Student: The target is a cytosine methyltransferase from an Acidobacteriota bacterium, or possibly one domain of it: MSHIFNRKRTEKQRKELRNSGTAAEAMLWKHLQRRQILGKKFRRQEGIGPYIVDFYCPECRVIVELDGAPHFEADEQEYDAERTNYLEELGMKVIRFENRTLYEDTERVLETIKQELRGRERR

The starting binder is a 126-residue nanobody: EVQLVESGGGLVQPGGSLRLSCAASGRTSSILSTAWYRQAPGKGRELVAGITWSGRTNYADSVKGRFTISRDNAKNTLYLQMNSLRPEDTAVYYCAASRKVLSRRQFYNEDLYKYWGQGTLVTVSS

Here is the predicted structure of the unmutated complex.
């Protein structure tokens, strides 16, 4: 059976899984790329000032972020607040989803993004 | 540009301690995040700990509670205090730096670090 090989897939695969915030990013990118969402262009891993954001729509000034887990530590909450304040002061809207929400309810994630884009269309 | 040089590696018994240093030189004012990575023989590189210019830290689960990352901004030096060392901590330890303020998740993305040191070997063996 498969029991023994699981232990040997182990160190390299575990490292890849720990790094797999990119797996959730890759999944969401498949839905955002090529103007699939309301015809809007998204950029991935975009630098904005001192920060790198997961996804950014320049036309609507919407930033979409994926978080792997809730932050319970005070310094991480402070980081998130400082980053959000910086981005919002530049006129951008930041929306965040947990990775679990993307996997479990993809349609709701995409619909939330669409609603934010519609509310910020250039006019 | 920025140069990073690690020091402080060596041979230590299990349960022992070591302190690694990473001296940064050049245009160090552009550095907003720094980290320690390590690579064990035959394995890929992995994050050990990271720290932003403002002092916010992030630790890999395997070292949390045993290792402490810190900076001395006056000396442009990054430190890693390693306590309660185990044989599985044996690796080449690398200093890395980024010009961005990295999130907890972003510390794990090697591609976001522009500058890397040459590494210093830590061996934990009885």
């Amino acid at each position: 059976m498969s029991h023994i090989f699981n232990r040997k897939r182990t160190e390299k695969q575990r490292k890849e899984l720990r790094n797999s915030g990119t797996a959730a990013e890759a999944m969401l990118w498949k839905h955002l790329q090529r103007r699939q969402i309301l015809g809007k262009k998204f950029r991935r891993q975009e630098g904005i000032g001192p920060y790198i954001v997961d996804f950014y729509c320049p036309e609507c000034r919407v930033i979409v972020e994926l978080d792997g887990a809730p932050h319970f530590e005070a310094d991480e909450q402070e980081y998130d607040a400082e980053r959000t304040n910086y981005l919002e002061e530049l006129g951008m809207k930041v929306i965040r989803f947990e990775n679990r929400t993307l996997y479990e309810d993809t349609e709701r994630v995409l619909e939330t993004i669409k609603q934010e884009l519609r509310g910020r269309e250039r006019r | 540009e920025v140069q990073l040089v690690e020091s402080g590696g060596g041979l230590v018994q299990p349960g022992g301690s070591l302190r690694l240093s990473c001296a940064a030189s050049g245009r160090t004012s552009s550095i907003l995040s720094t980290a320690w990575y390590r690579q064990a023989p035959g394995k890929g590189r992995e994050l050990v700990a990271g720290i932003t210019w403002s002092g916010r830290t992030n630790y890999a689960d395997s070292v949390k509670g045993r290792f402490t990352i810190s900076r001395d901004n006056a000396k442009n030096t990054l430190y890693l205090q390693m306590n309660s060392l185990r044989p599985e901590d044996t690796a080449v330890y690398y200093c890395a730096a980024s010009r961005k303020v990295l999130s907890r998740r972003q510390f794990y993305n090697e591609d976001l670090y522009k500058y890397w040191g040459q590494g210093t070997l830590v061996t934990v063996s009885s």

Numbering is sequential along each chain, with no antibody scheme. What is the site like?

Tutor: The target offers an exposed stretch of backbone from Gly49 to Ile52, the aromatic ring of Tyr79, and many acids, including Glu25, Asp54, Glu73, Asp75 and Glu76. The nanobody meets it mainly through its CDR3 loop. Every structure and change in binding here is a prediction, not a measurement. We compare each design with the best so far, the incumbent.

Student: Is binding preserved, improved or reduced following L102V/R104S/L112Y in CDR3?

Tutor: Reduced, by prediction. In the starting binder, Arg104 forms a salt bridge with target Glu73, Leu112 rests against target Ile52, and Leu102 only grazes the surface. The variant has no reliable pose, and the substitutions' effects can't be separated here.

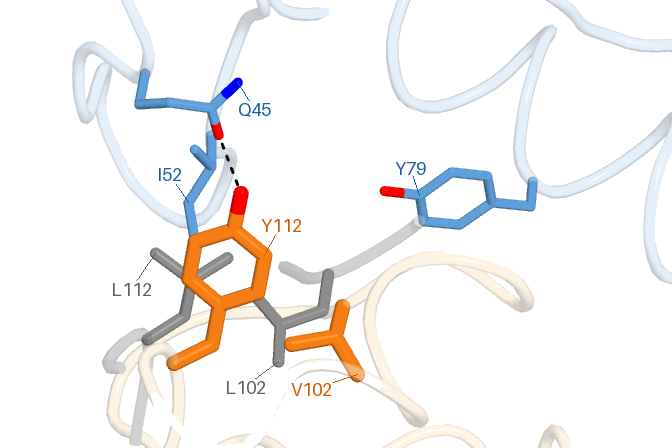
L112Y and L102V near target Gln45, Ile52 and Tyr79, with old side chains gray, new ones orange and target residues blue. Here and below, any dashes link polar atoms that lie close in one sampled model; only those that persist from model to model count as bonds in the text.

Student: Is binding worse or better with S103M?

Tutor: It is predicted to be worse. The binder's Ser103 lies against target Tyr79 and hydrogen-bonds to it through its own backbone. Methionine may be too long for that spot, though there is no dependable pose to confirm it.

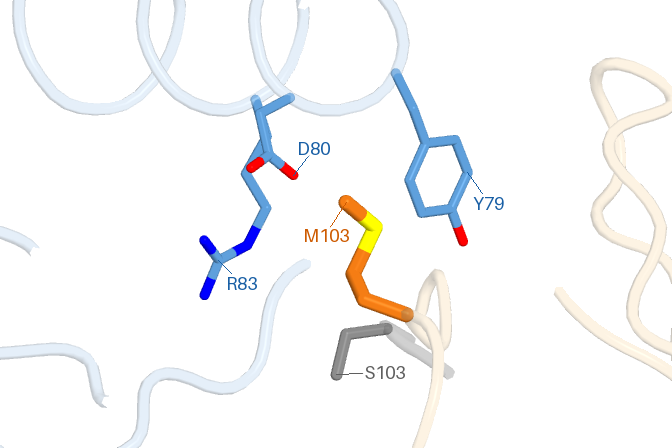
S103M with target Tyr79, Asp80 and Arg83.

Student: Is the R105E variant a stronger binder than the incumbent?

Tutor: No, it is computed to be about equivalent, so Arg105 stays. That arginine pairs with target Glu25 and Asp54 and hydrogen-bonds to the backbone of Leu66. Glutamate gives these up, but in a shifted pose it hydrogen-bonds to target His71, while binder Tyr108 meets target Arg18. Those contacts may offset the charge reversal.

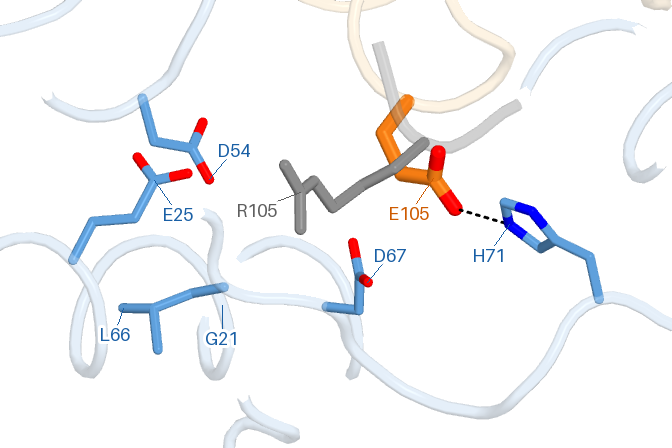
R105E with target Glu25, Asp54, Leu66 and His71.

Student: Does R104N weaken or strengthen binding?

Tutor: It weakens predicted binding. The binder's Arg104 pairs with target Glu73 and lies against Glu76. Asparagine is shorter and neutral, and the variant can't be placed with confidence. Arginine's charge or reach, or both, probably matter at this acidic patch.

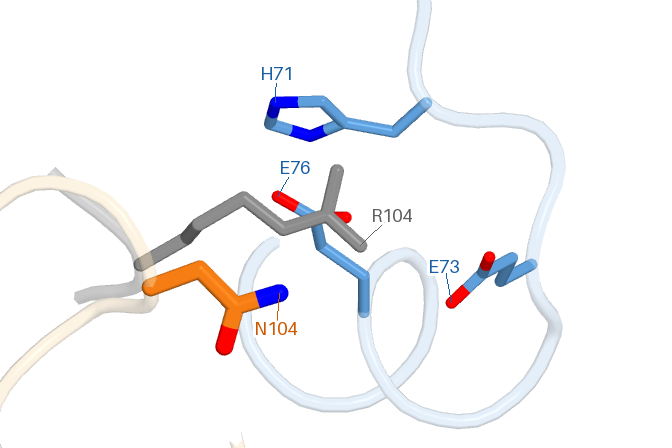
R104N with target His71, Glu73 and Glu76.

Student: Gain, loss or no change from L112Y alone?

Tutor: A predicted gain, making this design the incumbent. The pose shifts, and tyrosine keeps leucine's contact with target Ile52 while also touching and hydrogen-bonding to Gln45. A ring with a polar tip plausibly suits that mix of hydrophobic and polar neighbours.

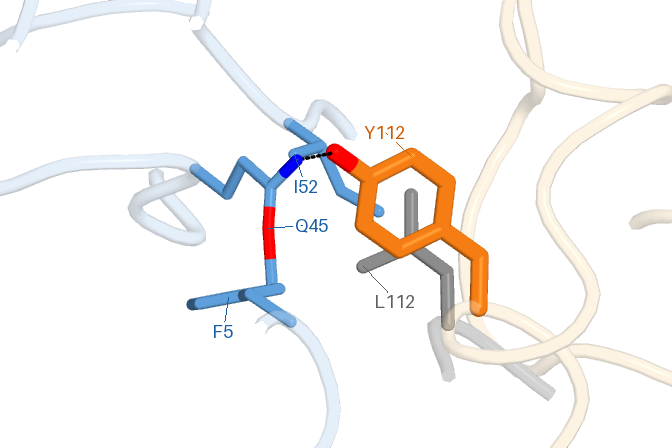
L112Y with target Phe5, Gln45 and Ile52.

Student: Should L102Y/R104Y/Q106M be considered a downgrade from the incumbent?

Tutor: Yes, a large predicted downgrade, with no trustworthy pose. In the incumbent, Arg104 pairs with both Glu73 and Glu76 of the target, and Gln106 hydrogen-bonds to the backbone of target Ile52. Tyrosine lacks the charge and methionine the amide, while position 102 grows bulkier. Any of these could contribute.

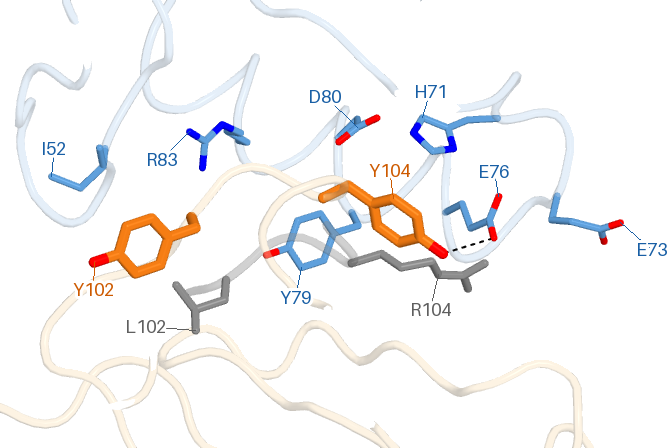
R104Y and L102Y with target Ile52, Glu73, Glu76 and Tyr79.

Student: Following S103D/R104Y, is binding preserved, improved or reduced?

Tutor: The prediction is reduced binding. In a shifted pose, binder Asp103 still touches target Tyr79 but loses the backbone hydrogen bond, and Tyr104 leans on target His71 with the salt bridges gone. Removing a positive charge and adding a negative one likely suits this acidic surface poorly.

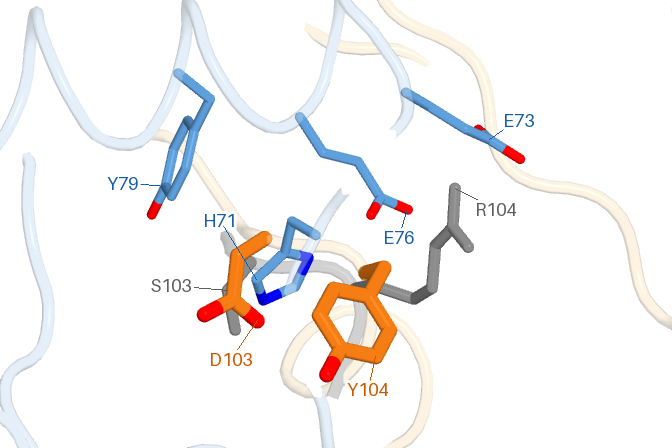
R104Y and S103D with target His71, Glu73, Glu76 and Tyr79.

Student: Is binding worse or better with K100R/V101W/L102Y?

Tutor: Far worse, as computed. The binder's Lys100 hydrogen-bonds to the backbone of target Gly49 and lies across Pro50 and Ile52. Its Val101 bonds backbone to backbone with Pro50 and touches target Tyr51 and Tyr79. Enlarging three consecutive side chains may crowd this close approach, but no reliable pose emerges to show how.

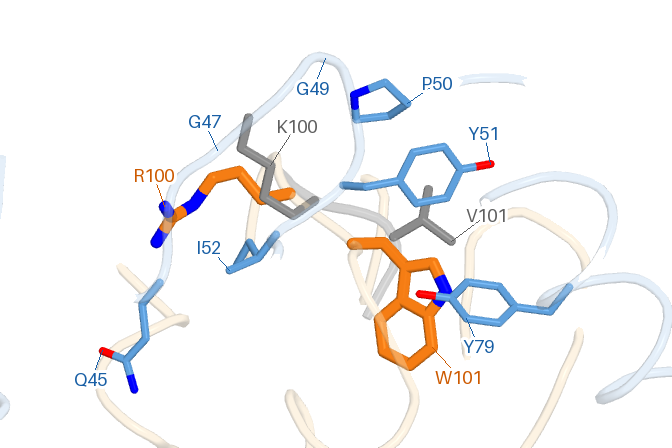
K100R and V101W, with the variant laid onto the earlier design's pose, near target Gly49, Pro50, Tyr51 and Tyr79.

Student: Is N58G/Y112L a stronger binder than the incumbent?

Tutor: Yes, it is predicted to be stronger and becomes the incumbent. Returning to Leu112 gives up target Gln45 but keeps Ile52. The pose shifts, and binder Arg104 adds a salt bridge to target Asp75 and a backbone hydrogen bond to Glu76. This design differs from the start only by N58G, in CDR2, which points to glycine as the source of the advantage. Neither residue at 58 makes a lasting target contact, so the effect is presumably indirect, perhaps through backbone flexibility.

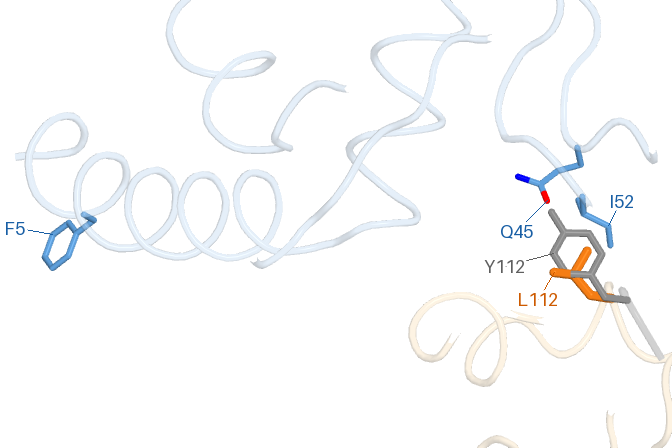
Y112L with target Phe5, Gln45 and Ile52.

Student: Does K100Q/V101F weaken or strengthen binding?

Tutor: It greatly weakens modelled binding. In a shifted pose, binder Phe101 keeps valine's contacts and adds packing against target Pro50. Gln100 retains only target Ile52, losing Pro50 and the hydrogen bond to Gly49. That casts suspicion on losing lysine, although the substitution isn't isolated.

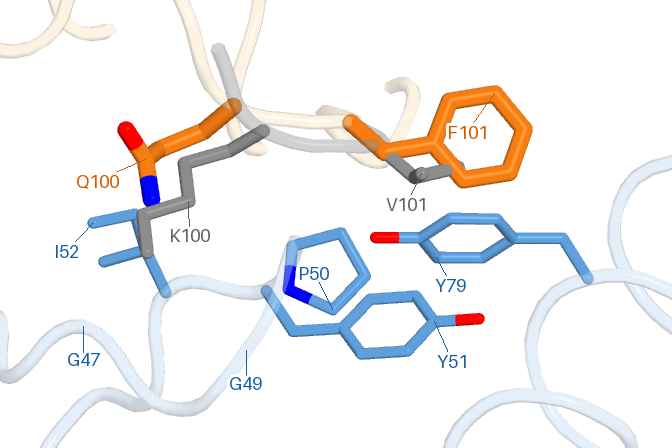
V101F and K100Q with target Gly49, Pro50, Tyr51, Ile52 and Tyr79.

Student: Gain, loss or no change from V101Y?

Tutor: No real change is predicted, so the incumbent keeps valine. Tyrosine preserves the backbone hydrogen bonds to target Pro50 and Tyr79 and adds packing against Pro50. As the pose adjusts, binder Arg105 also pairs with target Glu65. Position 101 may tolerate the ring because its hydrogen bonds come from the main chain.

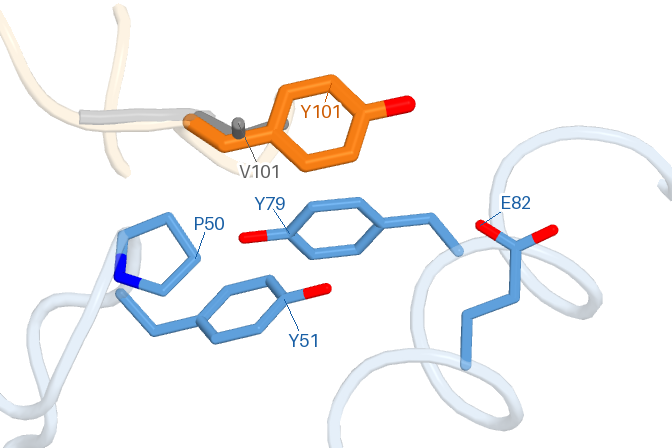
V101Y, with the old binder laid onto the new pose, near target Pro50, Tyr51, Tyr79 and Glu82.

Student: Would L102I/N109S/L112F count as a downgrade from the incumbent?

Tutor: Yes, a severe one in the predictions. The binder's Leu102 only brushes target Ile52 and Tyr79, its Asn109 hardly reaches target Gln45, and its Leu112 sits against Ile52. The variant has no dependable pose, and these modest contacts don't explain so large a loss.

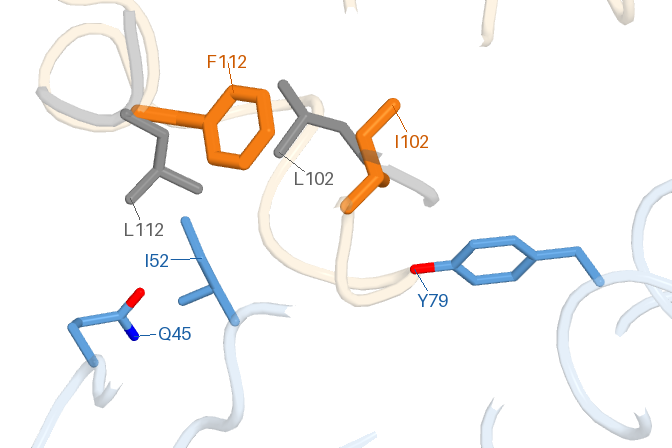
L102I and L112F, with the variant laid onto the earlier design's pose, near target Gln45, Ile52 and Tyr79.

Student: Is binding preserved, improved or reduced after R104K/Q106M?

Tutor: Greatly reduced, by prediction, and the pose is uncertain. The incumbent's Arg104 engages target Glu73, Asp75 and Glu76. Lysine keeps the charge but lacks the broad guanidinium group that can span several acids. Methionine can't reproduce Gln106's hydrogen bond to the backbone of target Ile52. Either loss could matter, so preserving charge isn't enough for this pair.

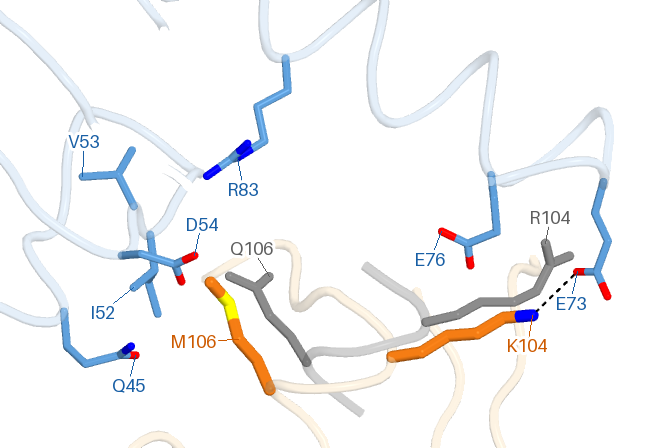
R104K and Q106M with target Ile52, Asp54, Glu73 and Glu76.

Student: Is binding worse or better with S33T/W53K/V101Y?

Tutor: Predicted binding is better, and all three pass into the new incumbent. In a shifted pose, binder Tyr101 keeps its backbone hydrogen bonds and lies against target Pro50 and Tyr51, without valine's packing against Tyr79. Binder positions 33, in CDR1, and 53, in CDR2, make no persistent target contact before or after. Since V101Y alone is neutral, the gain seems to need at least one of them. Lysine might complement the site's negative charge from a distance, but the contacts don't settle it.

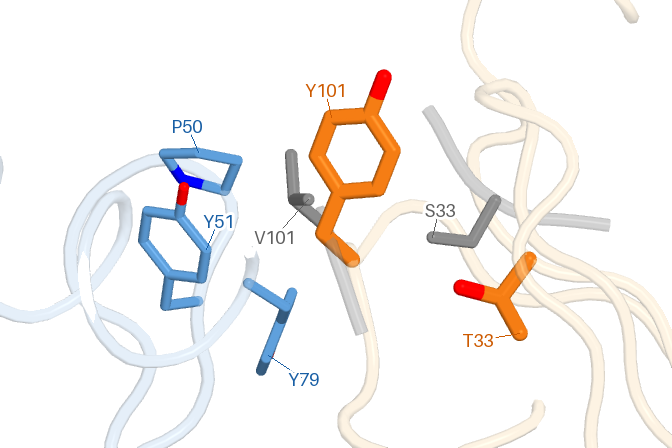
V101Y and S33T with target Pro50, Tyr51 and Tyr79.

Student: Does R105P give a stronger binder than the incumbent?

Tutor: No, it is expected to be weaker. The binder loses Arg105's salt bridges to target Glu25 and Asp54, the pose moves, and proline finds no stable partner. Glutamate loses those bridges too, without penalty in the starting design, so they can't be the whole explanation. Proline may fare worse because it offers no substitute contact or constrains the loop.

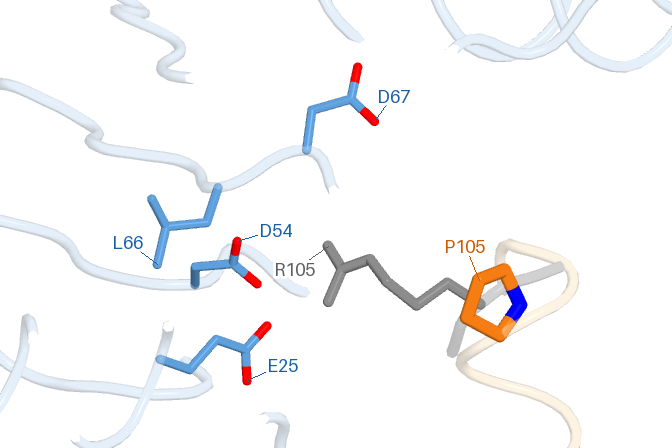
R105P with target Glu25, Asp54, Leu66 and Asp67.

Student: Does R56S/R104S/Y113F weaken or strengthen binding?

Tutor: It sharply weakens computed binding. The binder's Arg56, in CDR2, pairs with target Glu76 and rests on Asp75 and Tyr79. In the shifted pose, serine there touches only Asp75, while Ser104 replaces a network of salt bridges with a hydrogen bond to Glu76. Binder position 113 has no consistent contact either way, so removing both arginines is the likeliest cause.

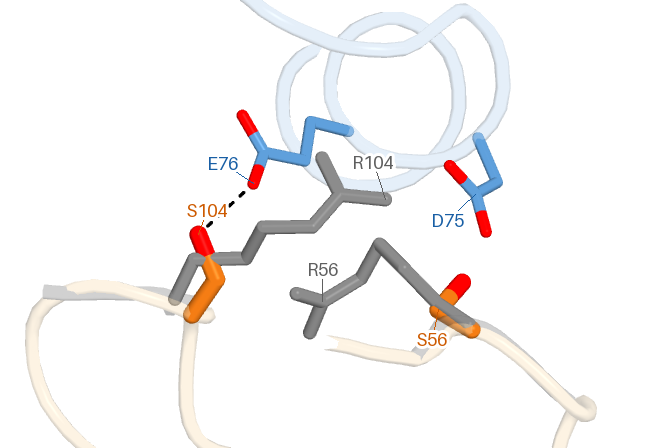
R104S and R56S, with the old binder laid onto the new pose, near target Asp75 and Glu76.

Student: Gain, loss or no change from R56S/K100R/L112E?

Tutor: A large predicted loss, with no convincing pose. The design removes Arg56's salt bridge to target Glu76, alters the lysine that reaches target Gly49, and puts an acid where leucine meets the target's hydrophobic Ile52. Each is a plausible cost, but their shares are unknown.

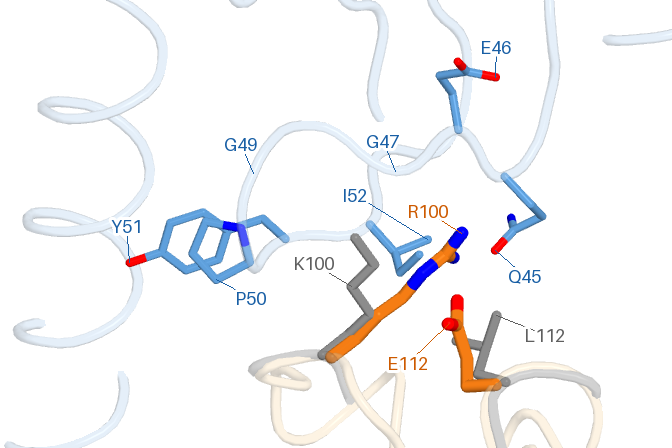
K100R and L112E, with the variant laid onto the earlier design's pose, near target Gln45, Gly49, Pro50 and Ile52.

Student: Should we regard S103N/R104N as a downgrade from the incumbent?

Tutor: Yes, a steep downgrade is predicted. Although the pose shifts, binder Asn103 keeps serine's contacts with target Tyr79. Asn104 touches and hydrogen-bonds to target Glu76, but all the salt bridges at that position disappear. That fits the loss from R104N alone, though S103N may contribute too.

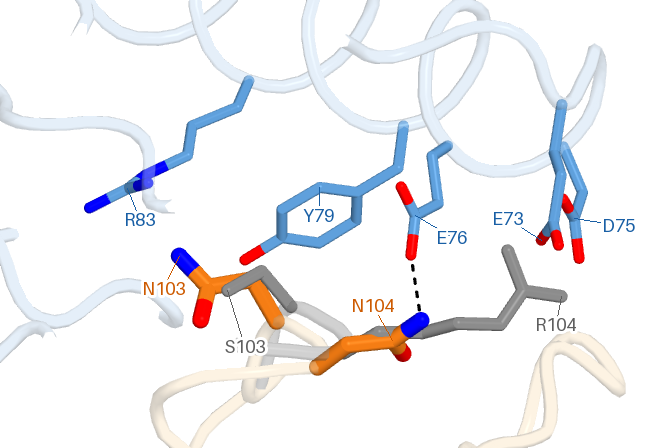
R104N and S103N with target Glu73, Asp75, Glu76 and Tyr79.

Student: Which design is best overall?

Tutor: The one carrying S33T/W53K/N58G/V101Y. It is predicted to bind far better than the start, with moderate confidence in its interface. Its sequence is: EVQLVESGGGLVQPGGSLRLSCAASGRTSSILTTAWYRQAPGKGRELVAGITKSGRTGYADSVKGRFTISRDNAKNTLYLQMNSLRPEDTAVYYCAASRKYLSRRQFYNEDLYKYWGQGTLVTVSS

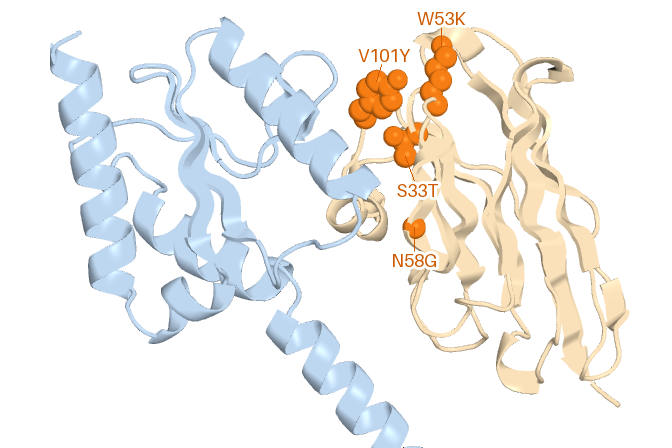
The whole final complex, with the target pale blue, the binder pale orange and the side chains changed by S33T/W53K/N58G/V101Y as orange spheres.

Student: So what does this target want from a binder?

Tutor: The predictions favor arginine facing the target's Glu73, Asp75 and Glu76. The evidence is strongest at binder position 104, where every design replacing it fares worse. Arg56 appears to assist, though it is only changed alongside other residues.

They also favor a CDR3 that hydrogen-bonds to the target's backbone from Gly49 to Ile52, using Lys100, the amide of Gln106 and the main chain of position 101, where valine or tyrosine serves. Small Ser103 suits target Tyr79, and leucine or tyrosine at 112 covers target Ile52. Arg105 pairs with target Glu25 and Asp54, although glutamate is tolerated in the starting design. Away from the direct contacts, the predictions favor Gly58, and Thr33 with Lys53 in the company of Tyr101.

What they disfavor is replacing Arg104, putting methionine at 103 or proline at 105, and the combined substitutions that disturb Lys100, Leu102 or Gln106.